# Antibody contacts with a thiamine-binding protein

The target is a thiamine-binding protein from Bacillota, or possibly one domain of it: MMCGKNPEEHWLSCQLTFCPLGSETFLDEIEEALEIIRQSGLEYEIGSMSTIVKGPGSEVLALLERIAVTMDERGCRFSMPATLSNLCGLQ

The starting antibody Fv, with heavy (HC) and light (LC) chains each numbered sequentially: VH: EVQLVESGGGLVQPGGSLRLSCAASGFDIRRYHIHWVRQAPGKGLEWVAYIYAKLGTTSYADSVKGRFTISADTSKNTAYLQMNSLRAEDTAVYYCAREGSGVDANGRYSNTVSLDYWGQGTLVTVSS VL: DIQMTQSPSSLSASVGDRVTITCRASQSAYYSLAWYQQKPGKAPKLLIYSSYNRASGVPSRFSGSRSGTDFTLTISSLQPEDFATYYCQQFWFGKFTFGQGTKVEIK

A model of the two together, with the target as the first chain:
């Protein structure tokens, strides 16, 4: 069964990892990124190696942009690999 | 055992001030968003504010912005709501509540924003 | 602010009835909708989080569902202890919003 899919809203699942680079305070920067995800109102799950976010595709993409812009404006160097799927990785 | 205990309510004249306290036990308030929610007599629930002490993040309802300040003292495991310029419409039972988006016993984060533990409330009466 | 319209405002039902309470978001109520029960003189208690999931210790007769911007709390077989007021709640961009409440009276 595909999770999170809503035919009327073009749902996406996104697996992402926010990776601060060269920072002595990287845990704080990770917490800031997680707070941005929380504030989005989208469904999310924080795992040991990544965070999964689900919702309408436009909102998922807007969230990725908001994380990137916000953390860039705060002076954080980062990498944020992200994988988008219209499936939750299960069939 | 997770517990939240509010105190500091009472009778105050319009324009006055009160400070409410929310003493937490059974968890570290630094790791959770702590909320104030109020309920006027015979009325529904109204969210007031939250604080996430780890990041210093706060948010306020428009009806209280500029008059109320939420804060925390993590060494005392206590959150506070400073209420200034009080009005009659601020009369309510004020609840302190914990957001359930914290870390579970296995280190997993919750995937929803909801209030899983509530105190019993403290009454604030603003009357002329 | 995002508004939540909850209906009905009150209802009377008999023990054993199926009760349905609806919360409609004015916009952008994506997926963090919760339901609370409040008994007279007591603090609210979380029933449903993430639109579908029962909180710990909540009886299986309570369920949540969603269709578009309409969110529904269902009590499949009303019990005497279910006399209470029910609230929906959503969260969007740092703001919590509660519905107006639905008072359930047992005949």
């Amino acid at each position: 069964m595909m999770c999170g899919k809503n035919p009327e809203e073009h749902w996406l699942s996104c697996q992402l990892t926010f990776c601060p680079l060269g920072s002595e305070t990287f845990l704080d920067e990770i917490e800031e990124a997680l707070e941005i995800i929380r504030q989005s109102g989208l469904e999310y799950e924080i795992g040991s190696m990544s965070t999964i976010v689900k919702g309408p595709g436009s909102e998922v993409l807007a969230l990725l942009e908001r994380i990137a812009v916000t953390m860039d404006e705060r002076g954080c160097r980062f990498s944020m690999p992200a994988t988008l799927s219209n499936l939750c990785g299960l069939q | 055992e997770v517990q939240l205990v509010e105190s500091g309510g009472g009778l105050v004249q319009p324009g006055g001030s009160l400070r409410l306290s929310c003493a937490a036990s059974g968890f570290d308030i630094r790791r959770y968003h702590i909320h104030w929610v109020r309920q006027a007599p015979g009325k529904g629930l109204e969210w007031v504010a939250y604080i996430y002490a780890k990041l210093g993040t706060t948010s306020y309802a428009d009806s209280v912005k500029g008059r109320f300040t939420i804060s925390a003292d993590t060494s005392k495991n206590t959150a506070y709501l400073q209420m200034n310029s009080l009005r009659a419409e601020d009369t309510a039972v004020y609840y302190c509540a914990r957001e359930g988006s914290g870390v579970d016993a296995n280190g997993r984060y919750s995937n929803t924003v909801s209030l899983d533990y509530w105190g019993q409330g403290t009454l604030v009466t603003v009357s002329s | 602010d995002i508004q939540m319209t909850q209906s009905p405002s009150s209802l009377s039902a008999s023990v054993g009835d199926r009760v349905t309470i609806t919360c409609r978001a004015s916009q952008s109520a994506y997926y963090s909708l919760a339901w609370y029960q409040q008994k007279p003189g007591k603090a609210p208690k979380l029933l449903i989080y993430s639109s579908y999931n029962r909180a710990s210790g909540v009886p299986s007769r309570f369920s949540g569902s969603r269709s578009g911007t309409d969110f529904t709390l269902t009590i499949s077989s009303l019990q005497p202890e279910d006399f209470a007021t029910y609230y929906c709640q959503q969260f969007w961009f740092g703001k919590f919003t509660f519905g107006q409440g639905t008072k359930v009276e047992i005949k």

All structures and binding changes described here are computational predictions, with no laboratory measurement behind them.

## The HC loops and the target's strand edge

The first variant combines HC Lys54→Arg, HC Tyr109→Thr, HC Asn111→Tyr and LC Gly94→Ser. Originally, HC Lys54 forms a salt bridge with target Glu31 (residues without a chain label are the target's). In CDR-H3, HC Tyr109 hydrogen-bonds to Glu31 and rests on Ile46, and HC Asn111 lies against Glu43 and Tyr44. LC Gly94 only grazes Gln39.

The modelled interface improves, making this variant the running best. HC Arg54 keeps the salt bridge, and LC Ser94 hydrogen-bonds to Gln39. HC Tyr111 pairs its backbone with that of Tyr44 and packs against Tyr44 and Ile46. This grip on the strand plausibly outweighs the contacts given up by HC Thr109 and the hydrogen bonds to Gln39 lost elsewhere.

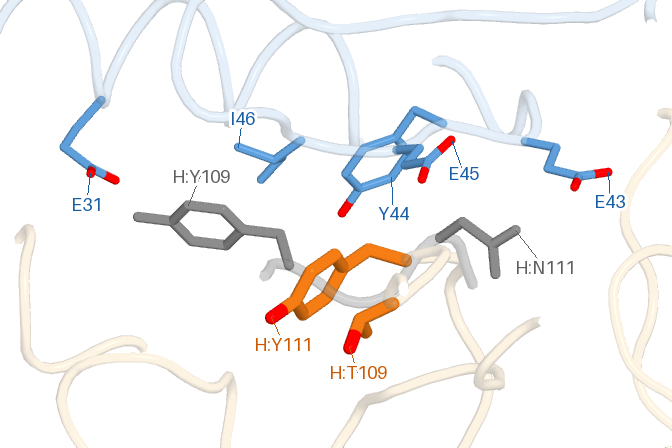
HC Asn111→Tyr and HC Tyr109→Thr near Glu31, Tyr44 and Ile46, with old side chains gray, new ones orange and target residues blue. In every panel, a dashed line is a polar contact in that particular model; a bond that most other predictions lack is treated as absent in the text.

The next variant carries HC Ile29→Val, HC Leu55→Val, HC Asn106→Ser and HC Arg108→Gly. HC Leu55 packs against Glu31 and HC Arg108 brushes Glu45, while the other two make no consistent contact. Predicted affinity falls sharply and no reliable binding pose emerges, so the edits are dropped. Such sparse contacts do not explain the result, although glycine may loosen CDR-H3.

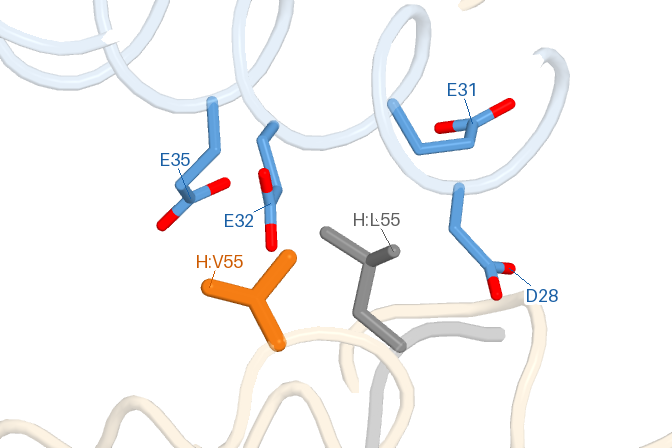
HC Leu55→Val beside Asp28, Glu31, Glu32 and Glu35.

HC Glu99→Trp and HC Tyr111→Val are tried with LC Tyr30→Leu and LC Tyr52→Gln. HC Glu99 forms a salt bridge with Arg38, HC Tyr111 holds the strand, and LC Tyr30 and LC Tyr52 touch Gly41 and Lys5, respectively. The modelled interface deteriorates severely, leaving the pose uncertain and the running best in place. Tryptophan cannot balance the charge of Arg38, and valine offers the strand less surface, so either could contribute.

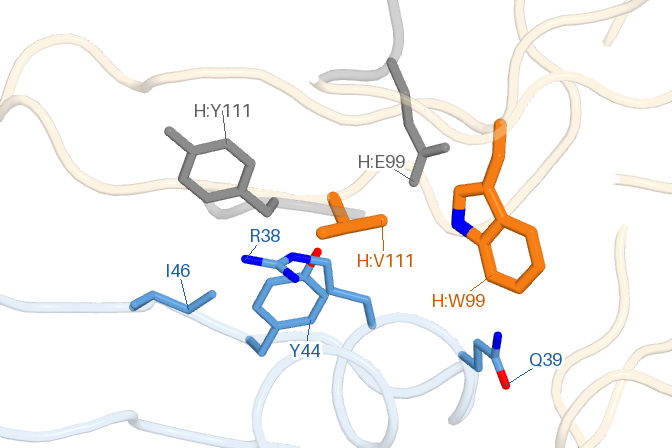
HC Tyr111→Val and HC Glu99→Trp with Arg38, Gln39, Tyr44 and Ile46.

## The LC loops and the end of the helix

HC Val103→Arg comes with two CDR-L3 edits, LC Trp92→Tyr and LC Phe93→Asp. Of the old residues, only LC Phe93 reaches the target, grazing Gln39. The combination is predicted to boost binding and becomes the running best. LC Asp93 still only grazes Gln39, and the other two remain out of steady contact, so the contacts leave the gain unexplained.

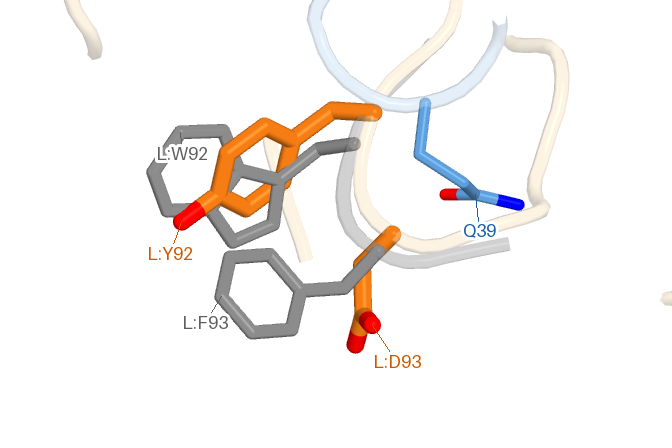
LC Phe93→Asp and LC Trp92→Tyr, shown with Gln39.

Another variant joins HC Thr109→Arg and HC Ser110→Lys to LC Tyr31→Trp and LC Phe91→Ala. The two HC residues lightly touch the strand around Glu45. LC Tyr31 packs on Leu42, Pro56 and Glu59, and LC Phe91 covers Arg38 and Gln39 at the end of the helix.

Predicted affinity falls steeply, and the variant is set aside. In a shifted pose, HC Arg109 pairs its backbone with Ile46, but HC Tyr111 loses that residue. LC Trp31 moves to Trp11, and LC Ala91 merely brushes Gly41. Losing the aromatic cover over the helix end is one likely cost.

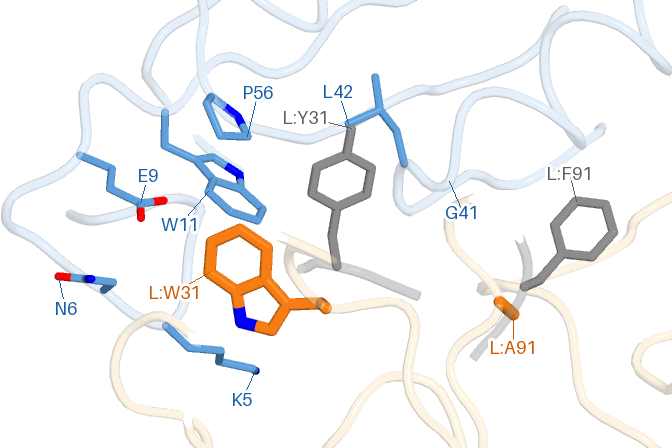
LC Tyr31→Trp and LC Phe91→Ala near Trp11, Gly41, Leu42 and Pro56.

HC Arg54→Asn, HC Thr109→Asn, LC Tyr31→Ser and LC Phe96→Met follow. HC Arg54 lies against Glu31 and LC Tyr31 against the Leu42 and Pro56 patch, while HC Thr109 and LC Phe96 skim Glu45 and Arg38, respectively. The edits are predicted to diminish binding greatly and are not kept. No dependable pose is found, perhaps because serine cannot cover the patch and asparagine removes a positive charge facing an acidic helix.

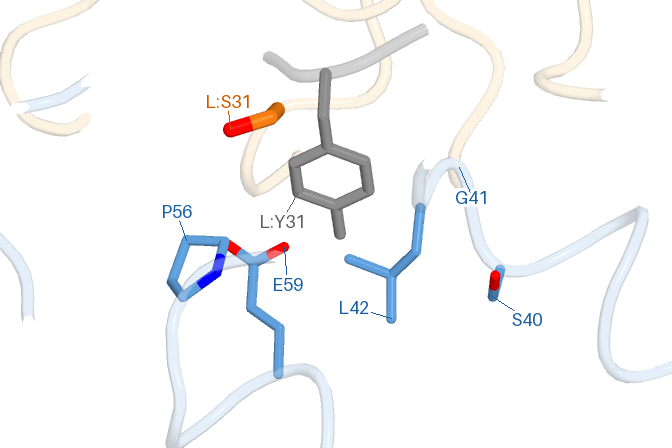
LC Tyr31→Ser beside Gly41, Leu42, Pro56 and Glu59.

HC Tyr50→Arg is combined with HC Thr109→Leu and HC Ser110→Thr. HC Tyr50 both hydrogen-bonds to Arg38 and packs against it, whereas the other two only skirt the strand. The modelled interface deteriorates badly, with no settled pose, and the running best stands. Placing an arginine next to Arg38 probably replaces a favorable contact with repulsion.

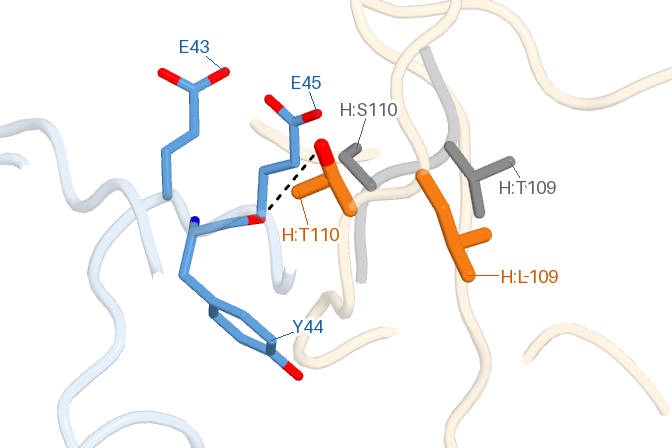
HC Ser110→Thr and HC Thr109→Leu alongside Glu43, Tyr44 and Glu45.

The next edits are HC Leu55→Ile, HC Thr109→Val, HC Tyr111→Lys and LC Ser32→Trp. In that order, the old residues pack on Glu31, brush Glu45, hold Tyr44 and Ile46, and sit against Gly41. A large fall in predicted affinity rules the variant out, and its pose is unresolved. Lysine lacks the ring that lay against the strand, and tryptophan may be too bulky where a serine meets the target's loop.

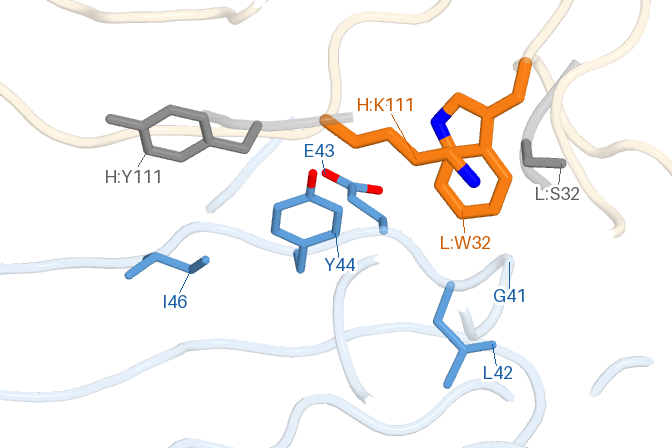
HC Tyr111→Lys and LC Ser32→Trp with Gly41, Leu42, Tyr44 and Ile46.

## The helix around Arg38 and its neighboring loop

HC His33→Glu accompanies HC Arg108→Asp, HC Thr109→Phe and LC Tyr31→Ser. HC His33 hydrogen-bonds to both Glu35 and Arg38 and packs on the latter. HC Arg108 and, more faintly, HC Thr109 touch Glu45, while LC Tyr31 covers its patch. Predicted affinity falls heavily, no trustworthy pose remains, and the edits are discarded. The new carboxylates would face Glu35 and Glu45, which suggests repulsion on top of the lost tyrosine packing.

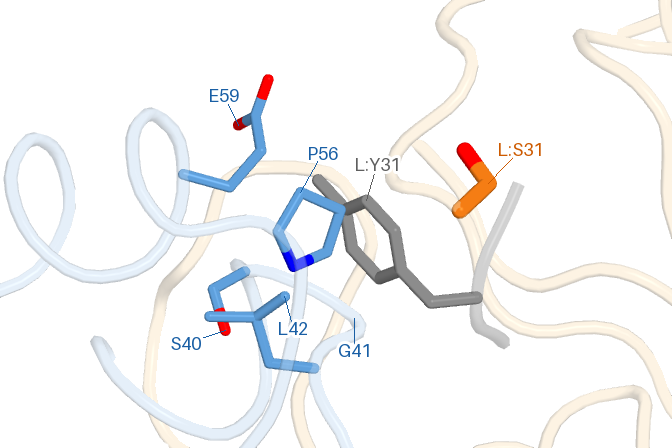
LC Tyr31→Ser near Leu42, Pro56 and Glu59, with the variant superimposed on the earlier design's pose.

HC His33→Phe is then tested with HC Tyr52→Met, LC Tyr30→Phe and LC Ser50→Arg. HC His33 bridges Glu35 and Arg38, HC Tyr52 hydrogen-bonds to Glu31, and LC Ser50 touches Glu43. LC Tyr30 has no regular partner here. The modelled interface deteriorates markedly, without a clear pose, so nothing carries forward. Neither phenylalanine nor methionine can reproduce the old hydrogen bonds, which this charged helix appears to need.

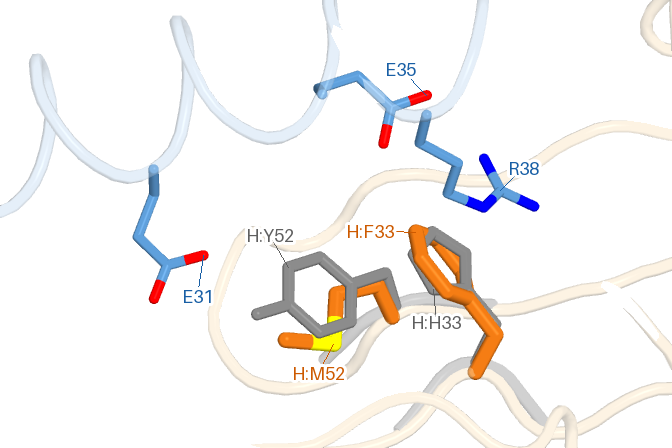
HC His33→Phe and HC Tyr52→Met near Glu31, Glu35 and Arg38, overlaid on the earlier design's pose.

A further variant makes HC Tyr111→Arg, LC Tyr30→Arg, LC Tyr31→Asp and LC Ser50→Ala. HC Tyr111 and LC Tyr31 cover the strand and the Leu42 patch, respectively, LC Ser50 meets Glu43, and LC Tyr30 is largely free. This set is predicted to diminish binding drastically and is rejected, with no convincing pose. Charged side chains probably suit the nonpolar surfaces of Ile46, Leu42 and Pro56 poorly.

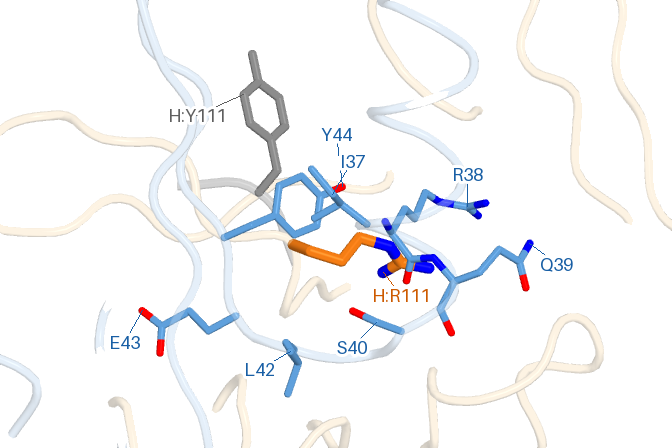
HC Tyr111→Arg near Arg38, Leu42, Glu43 and Tyr44, placed on the earlier design's pose.

HC His33→Lys, HC Tyr50→Thr, HC Tyr52→Thr and LC Ser94→Leu all alter hydrogen-bonding residues. Their partners lie along the helix: Glu35 and Arg38 for HC His33, Arg38 for HC Tyr50, Glu31 for HC Tyr52, and Gln39 for LC Ser94. Predicted affinity falls far below that of the running best, which is retained, and the pose is indeterminate. Threonine keeps a hydroxyl but probably lacks the reach of tyrosine, and lysine may repel Arg38.

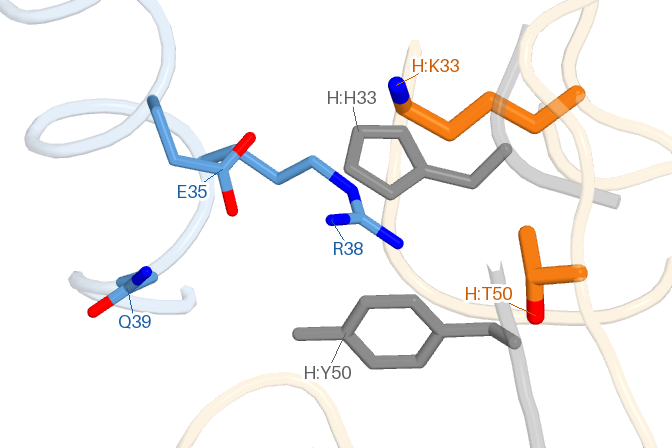
HC His33→Lys and HC Tyr50→Thr facing Glu35, Arg38 and Gln39.

HC Tyr50→Phe and HC Arg54→Trp are paired with LC Ser50→Arg and LC Phe91→Trp. HC Tyr50 and LC Phe91 both contact Arg38, HC Arg54 lies on Glu31, and LC Ser50 on Glu43. The modelled interface deteriorates greatly, giving no reliable pose, and the edits are abandoned. Removing the hydroxyl that bonds to Arg38 may matter, as may losing the charge near Glu31, but the effects cannot be separated.

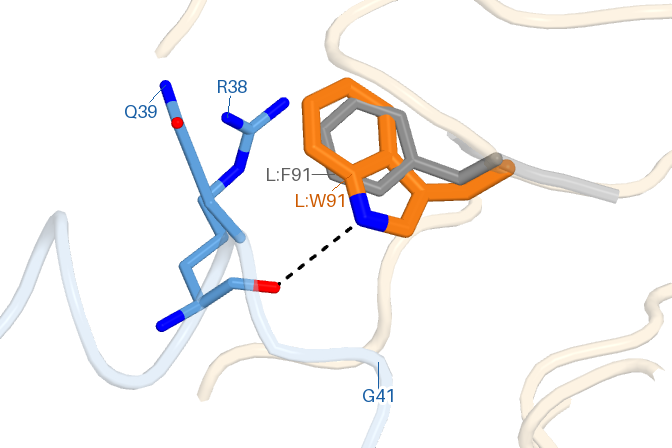
LC Phe91→Trp beside Arg38, Gln39 and Gly41.

LC Phe91→Trp appears again, now with HC Ser110→Lys, LC Tyr31→Leu and LC Tyr52→Glu. Beforehand, LC Phe91 covers Arg38 and Gln39, HC Ser110 skims the strand, LC Tyr31 occupies its patch, and LC Tyr52 touches Lys5 and Trp11.

Predicted affinity falls, and the running best is unchanged. The pose shifts, with LC Trp91 keeping the old packing and adding a hydrogen bond to the Arg38 backbone. LC Leu31 reaches Trp11 and Leu42 but not Pro56 or Glu59, LC Glu52 loses Trp11, and HC Lys110 only grazes Tyr44. These losses, with those of LC contacts to Gly41 and Glu43, seem to outweigh the gains, which include a salt bridge from HC Arg103 to Glu31.

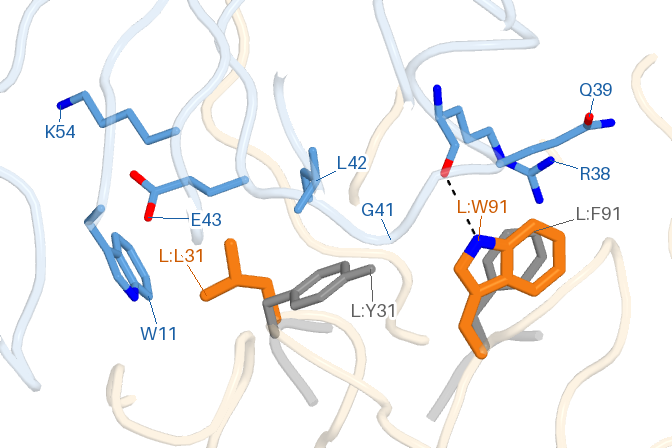
LC Tyr31→Leu and LC Phe91→Trp with Trp11, Arg38, Gln39 and Leu42.

## CDR-H3, the sheet face and the rim

HC Leu55→Val returns alongside HC Gly107→Pro, HC Ser110→Phe and HC Val113→Pro. HC Leu55 packs on Glu31, and HC Gly107 has no lasting contact. HC Ser110 lightly touches Glu43 through Glu45, and HC Val113 brushes Arg38.

Predicted affinity rises, and this variant takes over as the running best. In a shifted pose, HC Phe110 spreads across Glu43, Tyr44, Glu45, Ile52 and Lys54. HC Pro113 packs on Arg38, HC Pro107 skims Glu45, and HC Val55 touches Glu31 and Glu32, so valine is evidently tolerated there. CDR-H2 also gains contacts with Asp28 and Glu35, although HC Tyr111 leaves Ile46. The new ring probably buries nonpolar surface on the sheet while the prolines stiffen the loop, but no edit is tested alone.

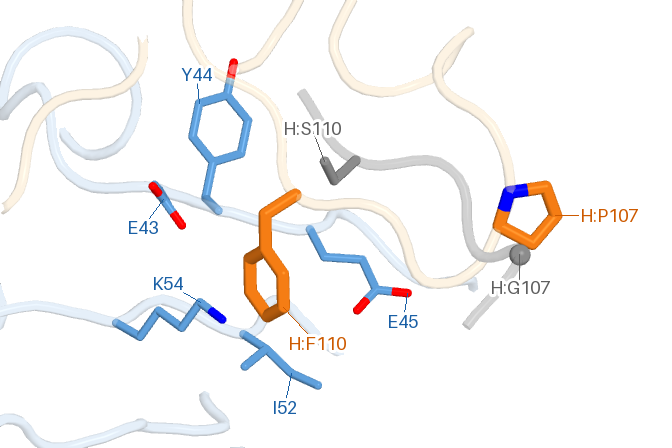
HC Ser110→Phe and HC Gly107→Pro over Glu43, Tyr44, Glu45, Ile52 and Lys54.

HC His33→Leu, HC Arg108→Val, LC Ser28→Ile and LC Tyr30→Phe come next. HC His33 still bridges Glu35 and Arg38, and the HC Arg108 backbone hydrogen-bonds to Glu45. LC Tyr30 now rests on Trp11 and Pro56, while LC Ser28 makes no steady contact. The modelled interface deteriorates sharply, its pose becomes uncertain, and the edits are dropped. Leucine cannot supply the histidine's hydrogen bonds, a plausible cause given the earlier variants at that position.

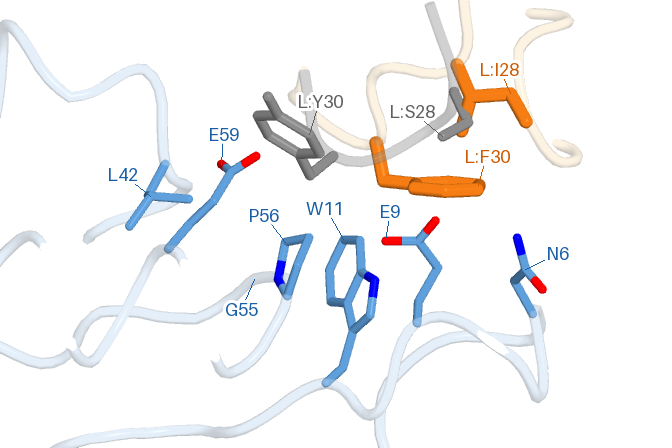
LC Tyr30→Phe and LC Ser28→Ile near Glu9, Trp11 and Pro56.

HC Gly102→Ala, HC Arg108→Gly and LC Ala29→Ile are made together. HC Gly102 grazes Tyr44 and Ile46, HC Arg108 bonds to Glu45 through its backbone, and LC Ala29 brushes Glu9. They are predicted to diminish binding substantially and are not adopted. HC Ala102 packs on Tyr44 and Ile46, HC Gly108 keeps the backbone bond, and LC Ile29 loses contact. The pose shifts, however, taking HC Pro113 and LC Phe91 off Arg38 and LC Ser32 off Glu43. The added methyl or a looser loop may be responsible.

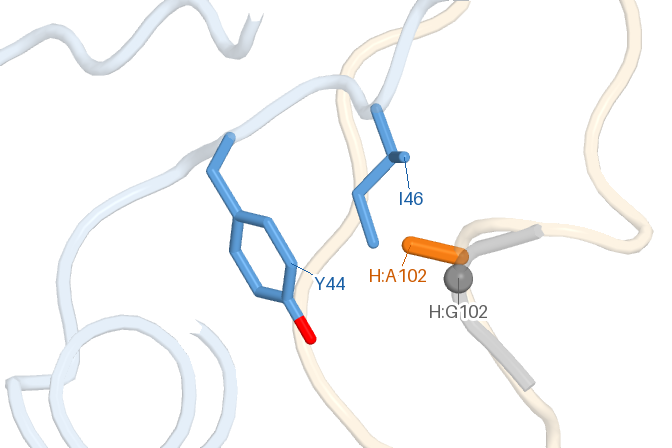
HC Gly102→Ala next to Tyr44 and Ile46.

HC Arg103→Tyr, HC Thr109→Val and HC Phe110→Leu are combined with LC Ala55→Gln. HC Arg103 now forms a salt bridge with Glu31 and packs on Ile46, HC Thr109 skims the strand, and HC Phe110 spans the sheet. LC Ala55 lies outside the contact area.

Predicted affinity falls a long way, so the running best remains. HC Tyr103 keeps both partners but trades the salt bridge for a hydrogen bond. HC Leu110 reaches only Glu43 and Lys54, and HC Arg54 loses its packing on Asp28. Weaker charge pairing and reduced coverage of the sheet are the likely costs.

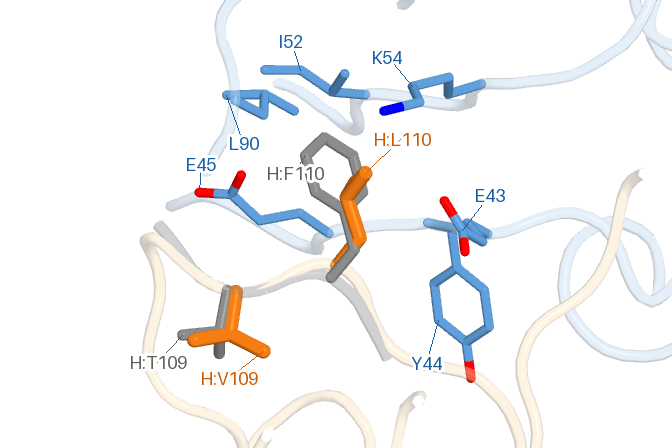
HC Phe110→Leu and HC Thr109→Val by Glu43, Tyr44, Glu45, Ile52 and Lys54.

## The interface as a whole

The overall best is the variant that introduces HC Phe110. It carries HC Arg54, Val55, Arg103, Pro107, Thr109, Phe110, Tyr111 and Pro113, together with LC Tyr92, Asp93 and Ser94. Its predicted binding is far better than that of the starting design, although the modelled interface is only moderately certain.

Its sequence is: VH: EVQLVESGGGLVQPGGSLRLSCAASGFDIRRYHIHWVRQAPGKGLEWVAYIYARVGTTSYADSVKGRFTISADTSKNTAYLQMNSLRAEDTAVYYCAREGSGRDANPRTFYTPSLDYWGQGTLVTVSS VL: DIQMTQSPSSLSASVGDRVTITCRASQSAYYSLAWYQQKPGKAPKLLIYSSYNRASGVPSRFSGSRSGTDFTLTISSLQPEDFATYYCQQFYDSKFTFGQGTKVEIK

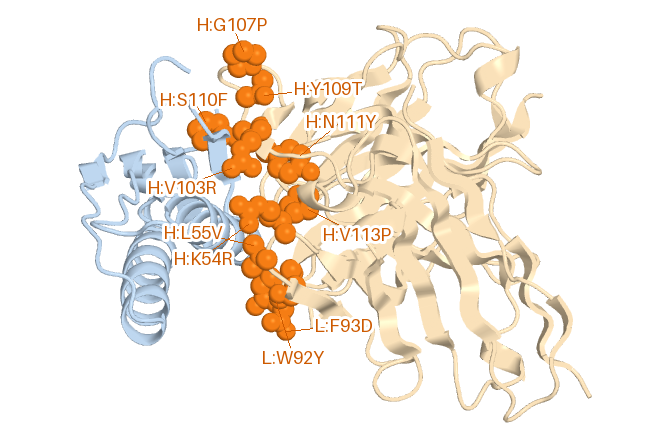
The final complex, with the target pale blue, the binder pale orange and side chains that differ from the start as orange spheres.

Because edits always come in groups, preferences at single positions remain inferences. On the helix, the predictions favor surrounding Arg38 with an acid at HC 99, hydrogen-bonding rings at HC His33 and HC Tyr50, and nonpolar packing from HC Pro113 and LC Phe91. The acidic stretch of Asp28, Glu31 and Glu35 suits arginines at HC 54 and HC 103, along with hydroxyl donors at HC Tyr52 and HC Thr57.

On the sheet, the predictions favor aromatic side chains: phenylalanine at HC 110 across Glu43 to Glu45, Ile52 and Lys54, and tyrosine at HC 111, with its backbone paired to Tyr44. At the rim, they favor tyrosines at LC 30 and LC 31 near Trp11, Pro56 and Gly41. They disfavor replacing HC His33 or HC Arg108, placing positive charge beside Arg38, and exchanging the contacting rings for small or charged side chains.